How does a protein grip a surface that is both charged and greasy? On this anti-sigma factor antagonist from Acaryochloris, a helix lined with acidic side chains lies beside a strand bearing valine and phenylalanine. Covering nonpolar groups is generally rewarding, but carboxylates give up their water reluctantly.

The target sequence is: MSYVVFQPADLIDGISTSELRTEVNDALADGVKTILIDLKDVTFMNSSAIGALVATLKSVRGEGGTLSLCSLSDQVRLIFELTKMDRIFDIYGDCREFMQKNSISAS

The binder is a nanobody, which starts as: QLQLVESGGGLVQAGGSLRLSCTASGSAYKMGWFRQGPGKEREFVAVIFSFTGGTYYVDSVKGRFTISRDNAKNTLYLQMNSLKSEDTAVYYCAAKEGVADEDYYWGKGTRVTVSS

Backbone model:
């Protein structure tokens, strides 16, 4: 099963999220259906960035794929809990947990 | 026109290693490696993106191949370890210069032969 891991340097606003969305859409066009976004370098997101990430999730689901998140910092996790984004996204502690819970072989 | 020149192919015994290089004439948004084995269609091997540095690989090479790039030199690499006879192919560097490009630019390819 093919999957891709993106590790953006930041997702502060809609511009930085738009760059990520472009790469996600390009991977979907290559036939990748399983997307993981590793947020370990992301310490804050504004409401515009969160909205753009939701739009990205919808695009992935529209192509029959899945999009998951991992490695949320304490600050981003709090924002997601307060905005109920934890109910919308599949969230894992890190990439290893994602692979384990999705029955993906680590190589 | 973005131009891509591969190098590093050759003959190697199974279990061995090779490193492929691809020098681009300019910067690229997305770069990758594809390969075409004898009697087969060209297949995806690995891709790297410029914005996030995100990478992905075909399942058959995960854990054995590593894609990387040196943006200062516009150079893409593929480190191939634990080579198998099934990896025998012509390897092509591919790139999209900008996000609006629909098609890849292609190099001429470099031949890799893995003997048992």
């Amino acid at each position: 099963m093919s999957y891709v891991v993106f590790q953006p340097a930041d997702l502060i606003d809609g511009i930085s999220t738009s760059e990520l969305r472009t790469e996600v859409n390009d991977a979907l066009a290559d036939g990748v259906k399983t997307i993981l976004i590793d947020l370990k370098d992301v310490t804050f997101m504004n409401s515009s960035a969160i909205g753009a990430l939701v739009a990205t999730l919808k695009s992935v689901r529209g192509e029959g794929g899945t999009l998951s998140l991992c490695s949320l910092s304490d600050q981003v996790r709090l924002i997601f809990e307060l905005t109920k984004m934890d109910r919308i996204f599949d969230i894992y502690g890190d990439c290893r947990e994602f692979m384990q819970k999705n029955s993906i072989s680590a190589s | 026109q973005l131009q891509l020149v591969e190098s590093g192919g050759g003959l190697v015994q199974a279990g061995g290693s090779l490193r492929l290089s691809c020098t681009a004439s300019g910067s690229a948004y997305k770069m990758g490696w594809f390969r075409q084995g004898p009697g087969k269609e060209r297949e995806f091997v690995a891709v790297i993106f410029s914005f996030t540095g995100g990478t992905y690989y075909v399942d058959s090479v995960k854990g054995r191949f590593t894609i990387s790039r040196d943006n200062a030199k516009n150079t893409l690499y593929l480190q191939m370890n634990s080579l198998k006879s099934e990896d025998t192919a012509v390897y092509y560097c591919a790139a999209k210069e900008g996000v609006a490009d629909e098609d890849y630019y292609w190099g001429k390819g470099t031949r890799v032969t893995v003997s048992s």

Every structure and effect on binding here comes from a predictive model, so treat them as informed guesses rather than measurements. Each mutant is compared with the working design, the best one so far. Residues are numbered sequentially along each chain, not by an antibody scheme.

The first mutant, V99P, changes a valine in the nanobody's third binding loop that rests against the target's Thr22. The edit is predicted to be beneficial. Proline keeps the same contact, so the gain may come from its ring stiffening the loop. Pro99 joins the working design.

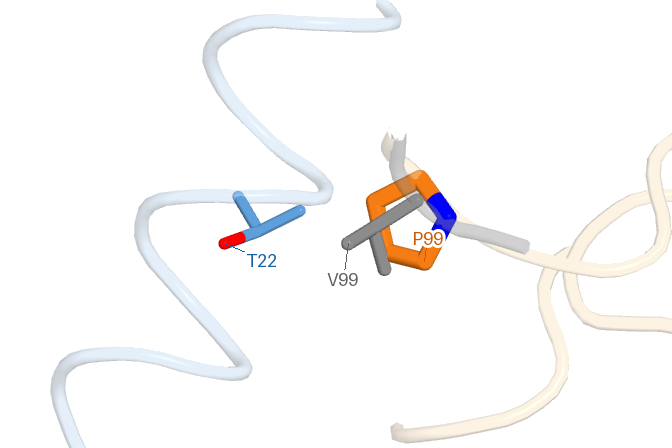
V99P beside target Thr22, with the old side chain in gray, the new one in orange and the target in blue. Each close-up shows one of several predicted models, with close polar atoms joined by dashes; the text counts only contacts that most of the models share.

K30N replaces a first-loop lysine that lies against the target's Asp26 and forms salt bridges with Asp26 and Asp30. The calculation strongly disfavors it, and finds no reliable placement for the nanobody. Asparagine is short and neutral, and presumably cannot compensate these carboxylates.

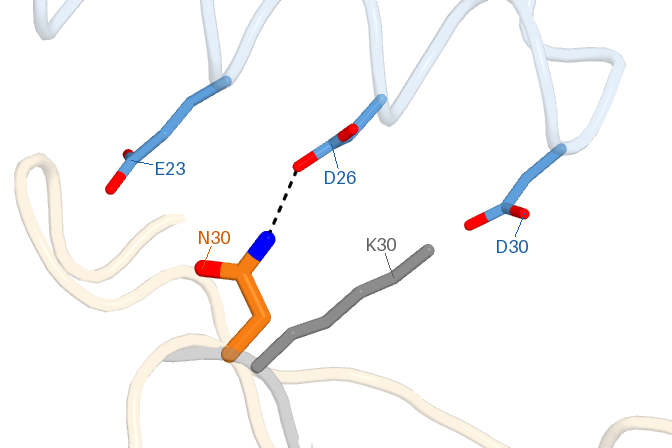
K30N with target Glu23, Asp26 and Asp30.

Y56F removes the hydroxyl from binder Tyr56, which touches the target's Val4, Ala27 and Val32 and hydrogen-bonds to Asp30. This mutant is predicted to bind much worse. Its docking is too uncertain to read contacts from, but a purely nonpolar ring may shield Asp30 from water while offering it no partner.

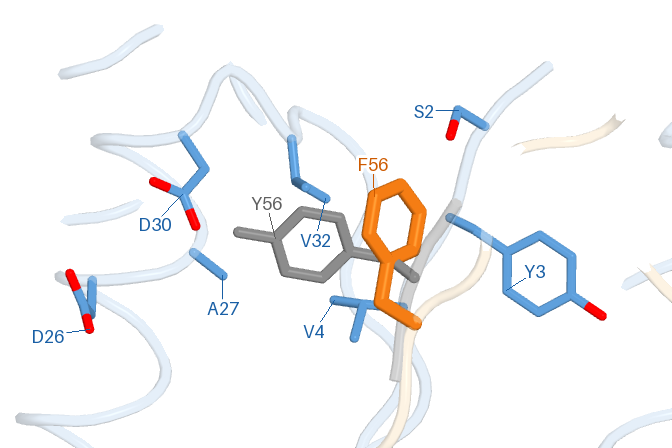
Y56F among target residues including Val4, Ala27, Asp30 and Val32.

G54S adds a small side chain in the second loop, where binder Gly54 grazes the target strand at Val4, Val5 and Phe6. It comes out far behind in the prediction, with no dependable binding geometry. There may be too little room, or the loop may need a backbone shape that only glycine adopts easily.

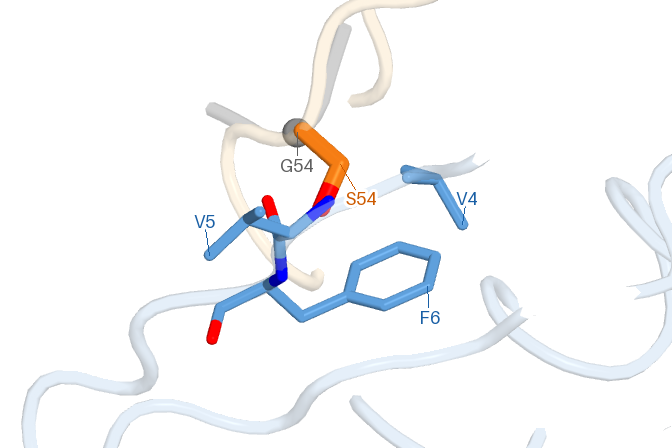
G54S laid onto the earlier design's pose, beside target Val4, Val5 and Phe6.

G54L swaps the same glycine for leucine, offering a hydrophobic group to that hydrophobic strand. The edit is expected to hurt badly, and the model cannot settle on a complex. Matching the strand's chemistry apparently does not make up for losing glycine.

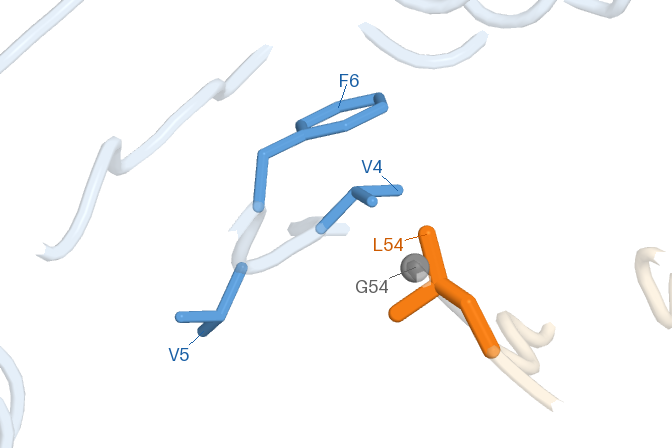
G54L with target Val4, Val5 and Phe6.

S50R puts arginine in place of a second-loop serine that only brushes the target's Glu23. It is favored by the calculation and carried forward. Arg50 itself still hardly meets Glu23, but binder Thr52 gains a backbone-to-backbone hydrogen bond with target Gln7, and binder Tyr29 now leans on Asp26. Binder Lys62 loses its contact with target Tyr3. A subtle loop adjustment or general attraction to the acidic helix could explain the benefit, since no new salt bridge appears.

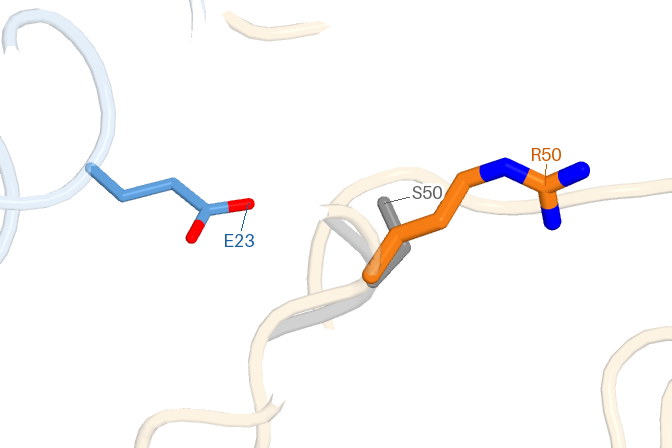
S50R near target Glu23.

P99L exchanges the binder proline resting on target Thr22 for a larger, more flexible leucine. The mutant is predicted to bind worse, so proline stays. Despite its size, leucine only skims Thr22, which fits the idea that loop shape matters more here than bulk.

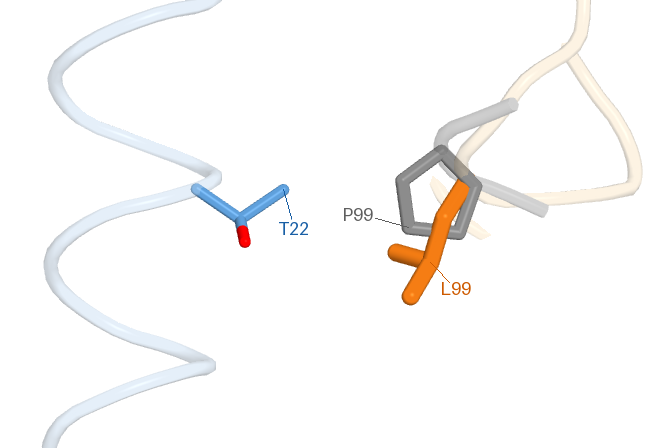
P99L beside target Thr22.

F51Y adds a hydroxyl to binder Phe51, which lies against the target's Glu19 and Glu23 and makes a backbone hydrogen bond to Glu23. The change is predicted to be neutral. Tyrosine preserves those contacts without finding a target partner for its hydroxyl, while binder Lys62 regains its touch on Tyr3. The working design keeps phenylalanine.

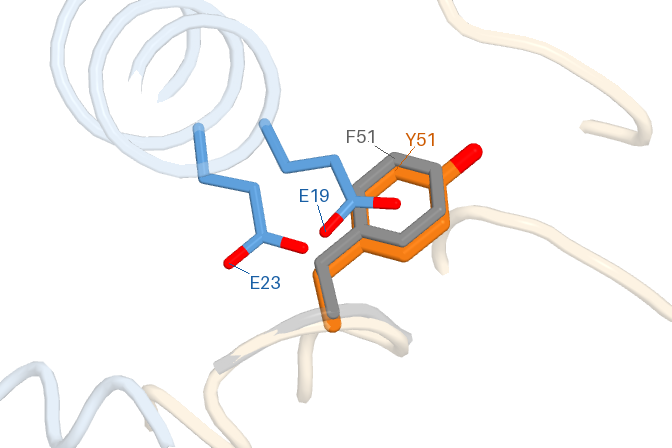
F51Y with target Glu19 and Glu23.

T52Y enlarges binder Thr52, which nestles among the target's Phe6, Pro8, Leu20 and Glu23. The threonine hydrogen-bonds to Glu23 through both side chain and backbone, and to Gln7 through its backbone. The prediction puts this mutant far behind. Tyrosine keeps the backbone bonds and reaches Glu19 and the backbone of Ser16, but gives up the packing and side-chain bond with Glu23. A compact hydroxyl aimed at that carboxylate seems worth more than the extra reach.

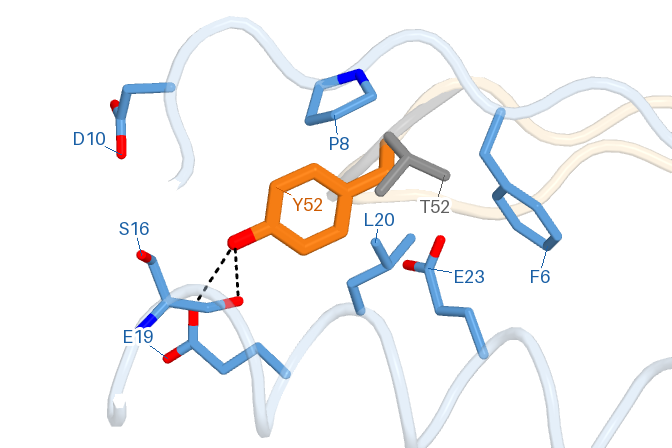
T52Y among target residues including Phe6, Pro8, Ser16, Glu19, Leu20 and Glu23.

T55A trims a binder threonine in glancing contact with the target's Tyr3, Val4 and Val5. This is expected to help, and Ala55 enters the working design. Alanine still skims Val4 and Val5, while binder Thr52 now also packs against Gln7. The smaller residue may let the loop settle against the strand, though its own contacts explain little.

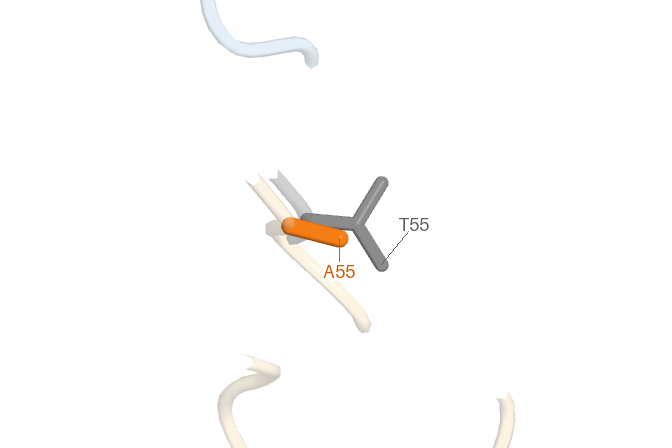
T55A, with no target residue close enough to be drawn.

G54W places the largest side chain at the binder glycine next to target Val4, Val5 and Phe6. It is heavily disfavored by the calculation, and no convincing arrangement of the two proteins emerges. As with serine and leucine, crowding or a distorted loop is the likely cause.

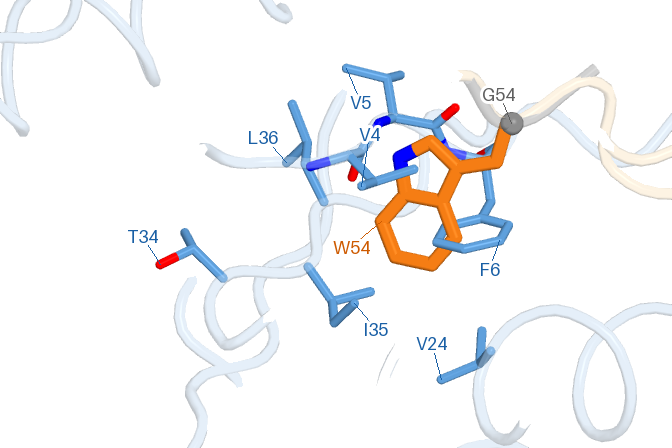
G54W laid onto the earlier design's pose, with target residues including Val4, Phe6, Val24 and Leu36.

F49N substitutes a small amide for binder Phe49, whose ring spans Phe6 on the target's strand and Glu23, Asp26 and Ala27 on its helix. Predicted binding is much worse, and the nanobody's position becomes uncertain. Asparagine probably cannot supply the broad nonpolar surface that covers this junction.

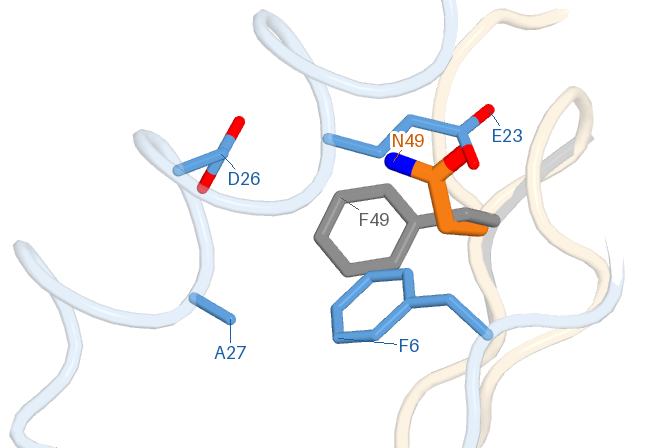
F49N laid onto the earlier design's pose, with target Phe6, Glu23, Asp26 and Ala27.

K30N now comes up in a design carrying Arg50 and Ala55, again removing the lysine paired with target Asp26 and Asp30. Once more it falls far behind in the prediction, without a trustworthy pose. The positive charge added at position 50 apparently cannot stand in for one placed at these aspartates.

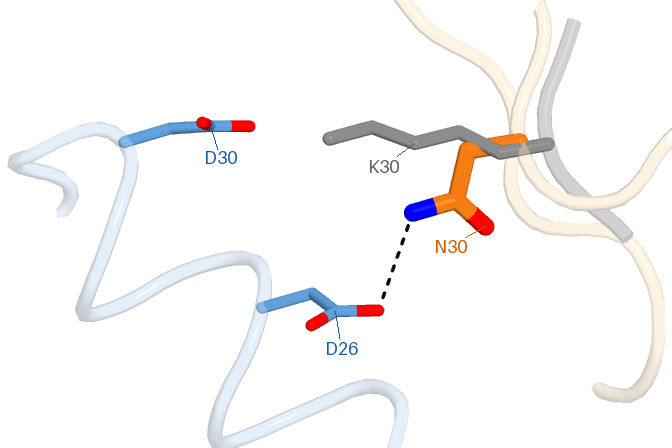
K30N with target Asp26 and Asp30.

K30R keeps the charge of that aspartate-bridging lysine but changes its shape. The edit is predicted to be deleterious, though less so than asparagine. Arginine retains the salt bridge to Asp30 and loses both the bridge and the packing with Asp26, while binder Tyr29 gains a hydrogen bond to the backbone of Thr22. Lysine, which stays, seems better shaped to serve both acids.

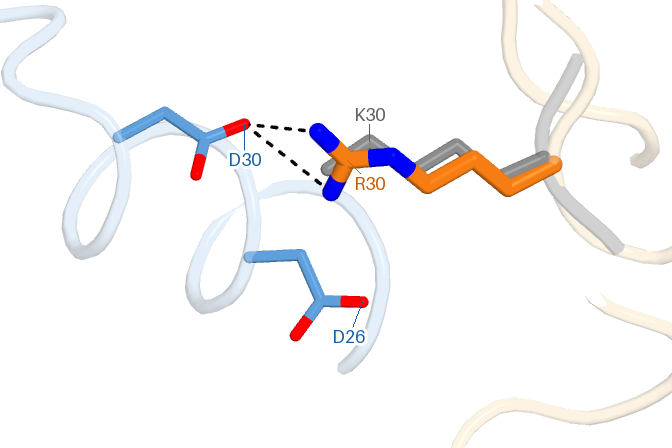
K30R with target Asp26 and Asp30.

Y56E puts an acid in place of binder Tyr56, which at this stage touches the target's Met1, Val4, Ala27 and Val32 and hydrogen-bonds to Asp30. It is expected to hurt and is not kept. Glutamate still meets Ala27, Asp30 and Val32, but loses Met1, Val4 and the hydrogen bond, and binder Lys30 no longer packs against Asp26. Repulsion from nearby Asp30 probably adds to the cost. The contacts do not explain why phenylalanine suffers the larger setback.

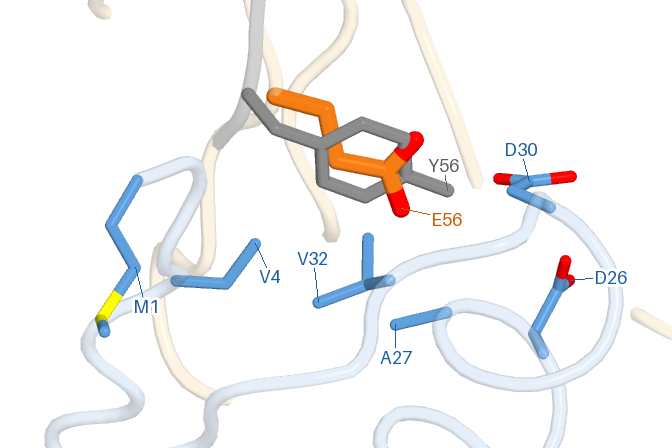
Y56E among target residues including Met1, Val4, Ala27, Asp30 and Val32.

G54M gives the binder glycine bordering target Val4, Val5 and Phe6 a long, flexible side chain. This mutant is predicted to bind far worse. Methionine does find a place against Val4, Phe6, Glu23, Val24 and Ala27, but binder Phe49 loses Phe6, and binder Thr52 loses its backbone bond and packing with Gln7. Making room for it appears to disturb more valuable contacts.

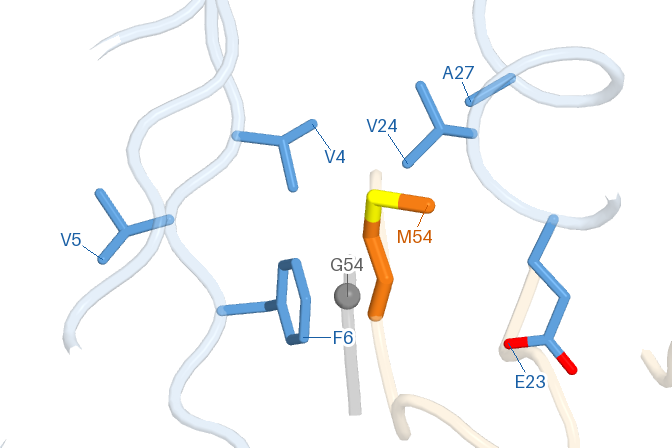
G54M among target residues including Val4, Phe6, Glu23, Val24 and Ala27.

The best design overall is S50R/T55A/V99P, which comes out far ahead of the start in the prediction and has a confidently modelled interface.

Its sequence is: QLQLVESGGGLVQAGGSLRLSCTASGSAYKMGWFRQGPGKEREFVAVIFRFTGGAYYVDSVKGRFTISRDNAKNTLYLQMNSLKSEDTAVYYCAAKEGPADEDYYWGKGTRVTVSS

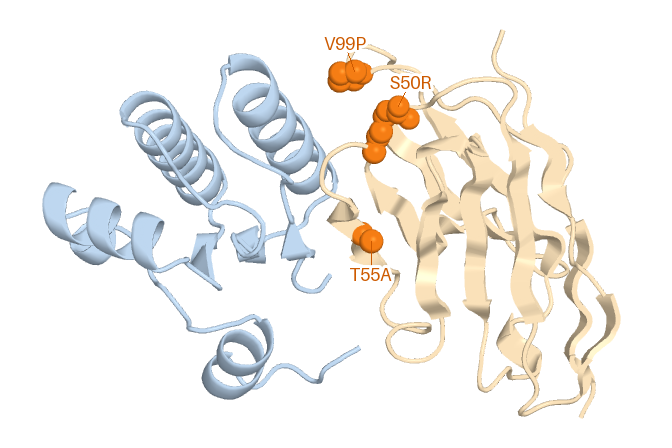
The whole final complex, with the target in pale blue, the binder in pale orange and the S50R/T55A/V99P side chains as orange spheres.

Against this target, the predictions favor a binder that gives the helix's carboxylates well-placed partners while covering the nonpolar surface beside them. That means lysine at binder position 30 for target Asp26 and Asp30, threonine at 52 for Glu23, and tyrosine at 56 to combine packing with a hydrogen bond to Asp30. Phenylalanine at 49 spans helix and strand, and either phenylalanine or tyrosine serves at 51. Binder Tyr29 also bonds to Asp26, although no mutant tests it.

Around this core, the calculation prefers arginine at 50, alanine at 55 and proline at 99, perhaps more for their effects on loop shape or charge than for direct contact. It argues against neutralizing or reshaping Lys30, stripping the ring from position 49, putting a bulky ring at 52, and removing the hydroxyl or adding an acid at 56. Position 54 is best left as glycine, since every side chain tried there is predicted to weaken binding severely.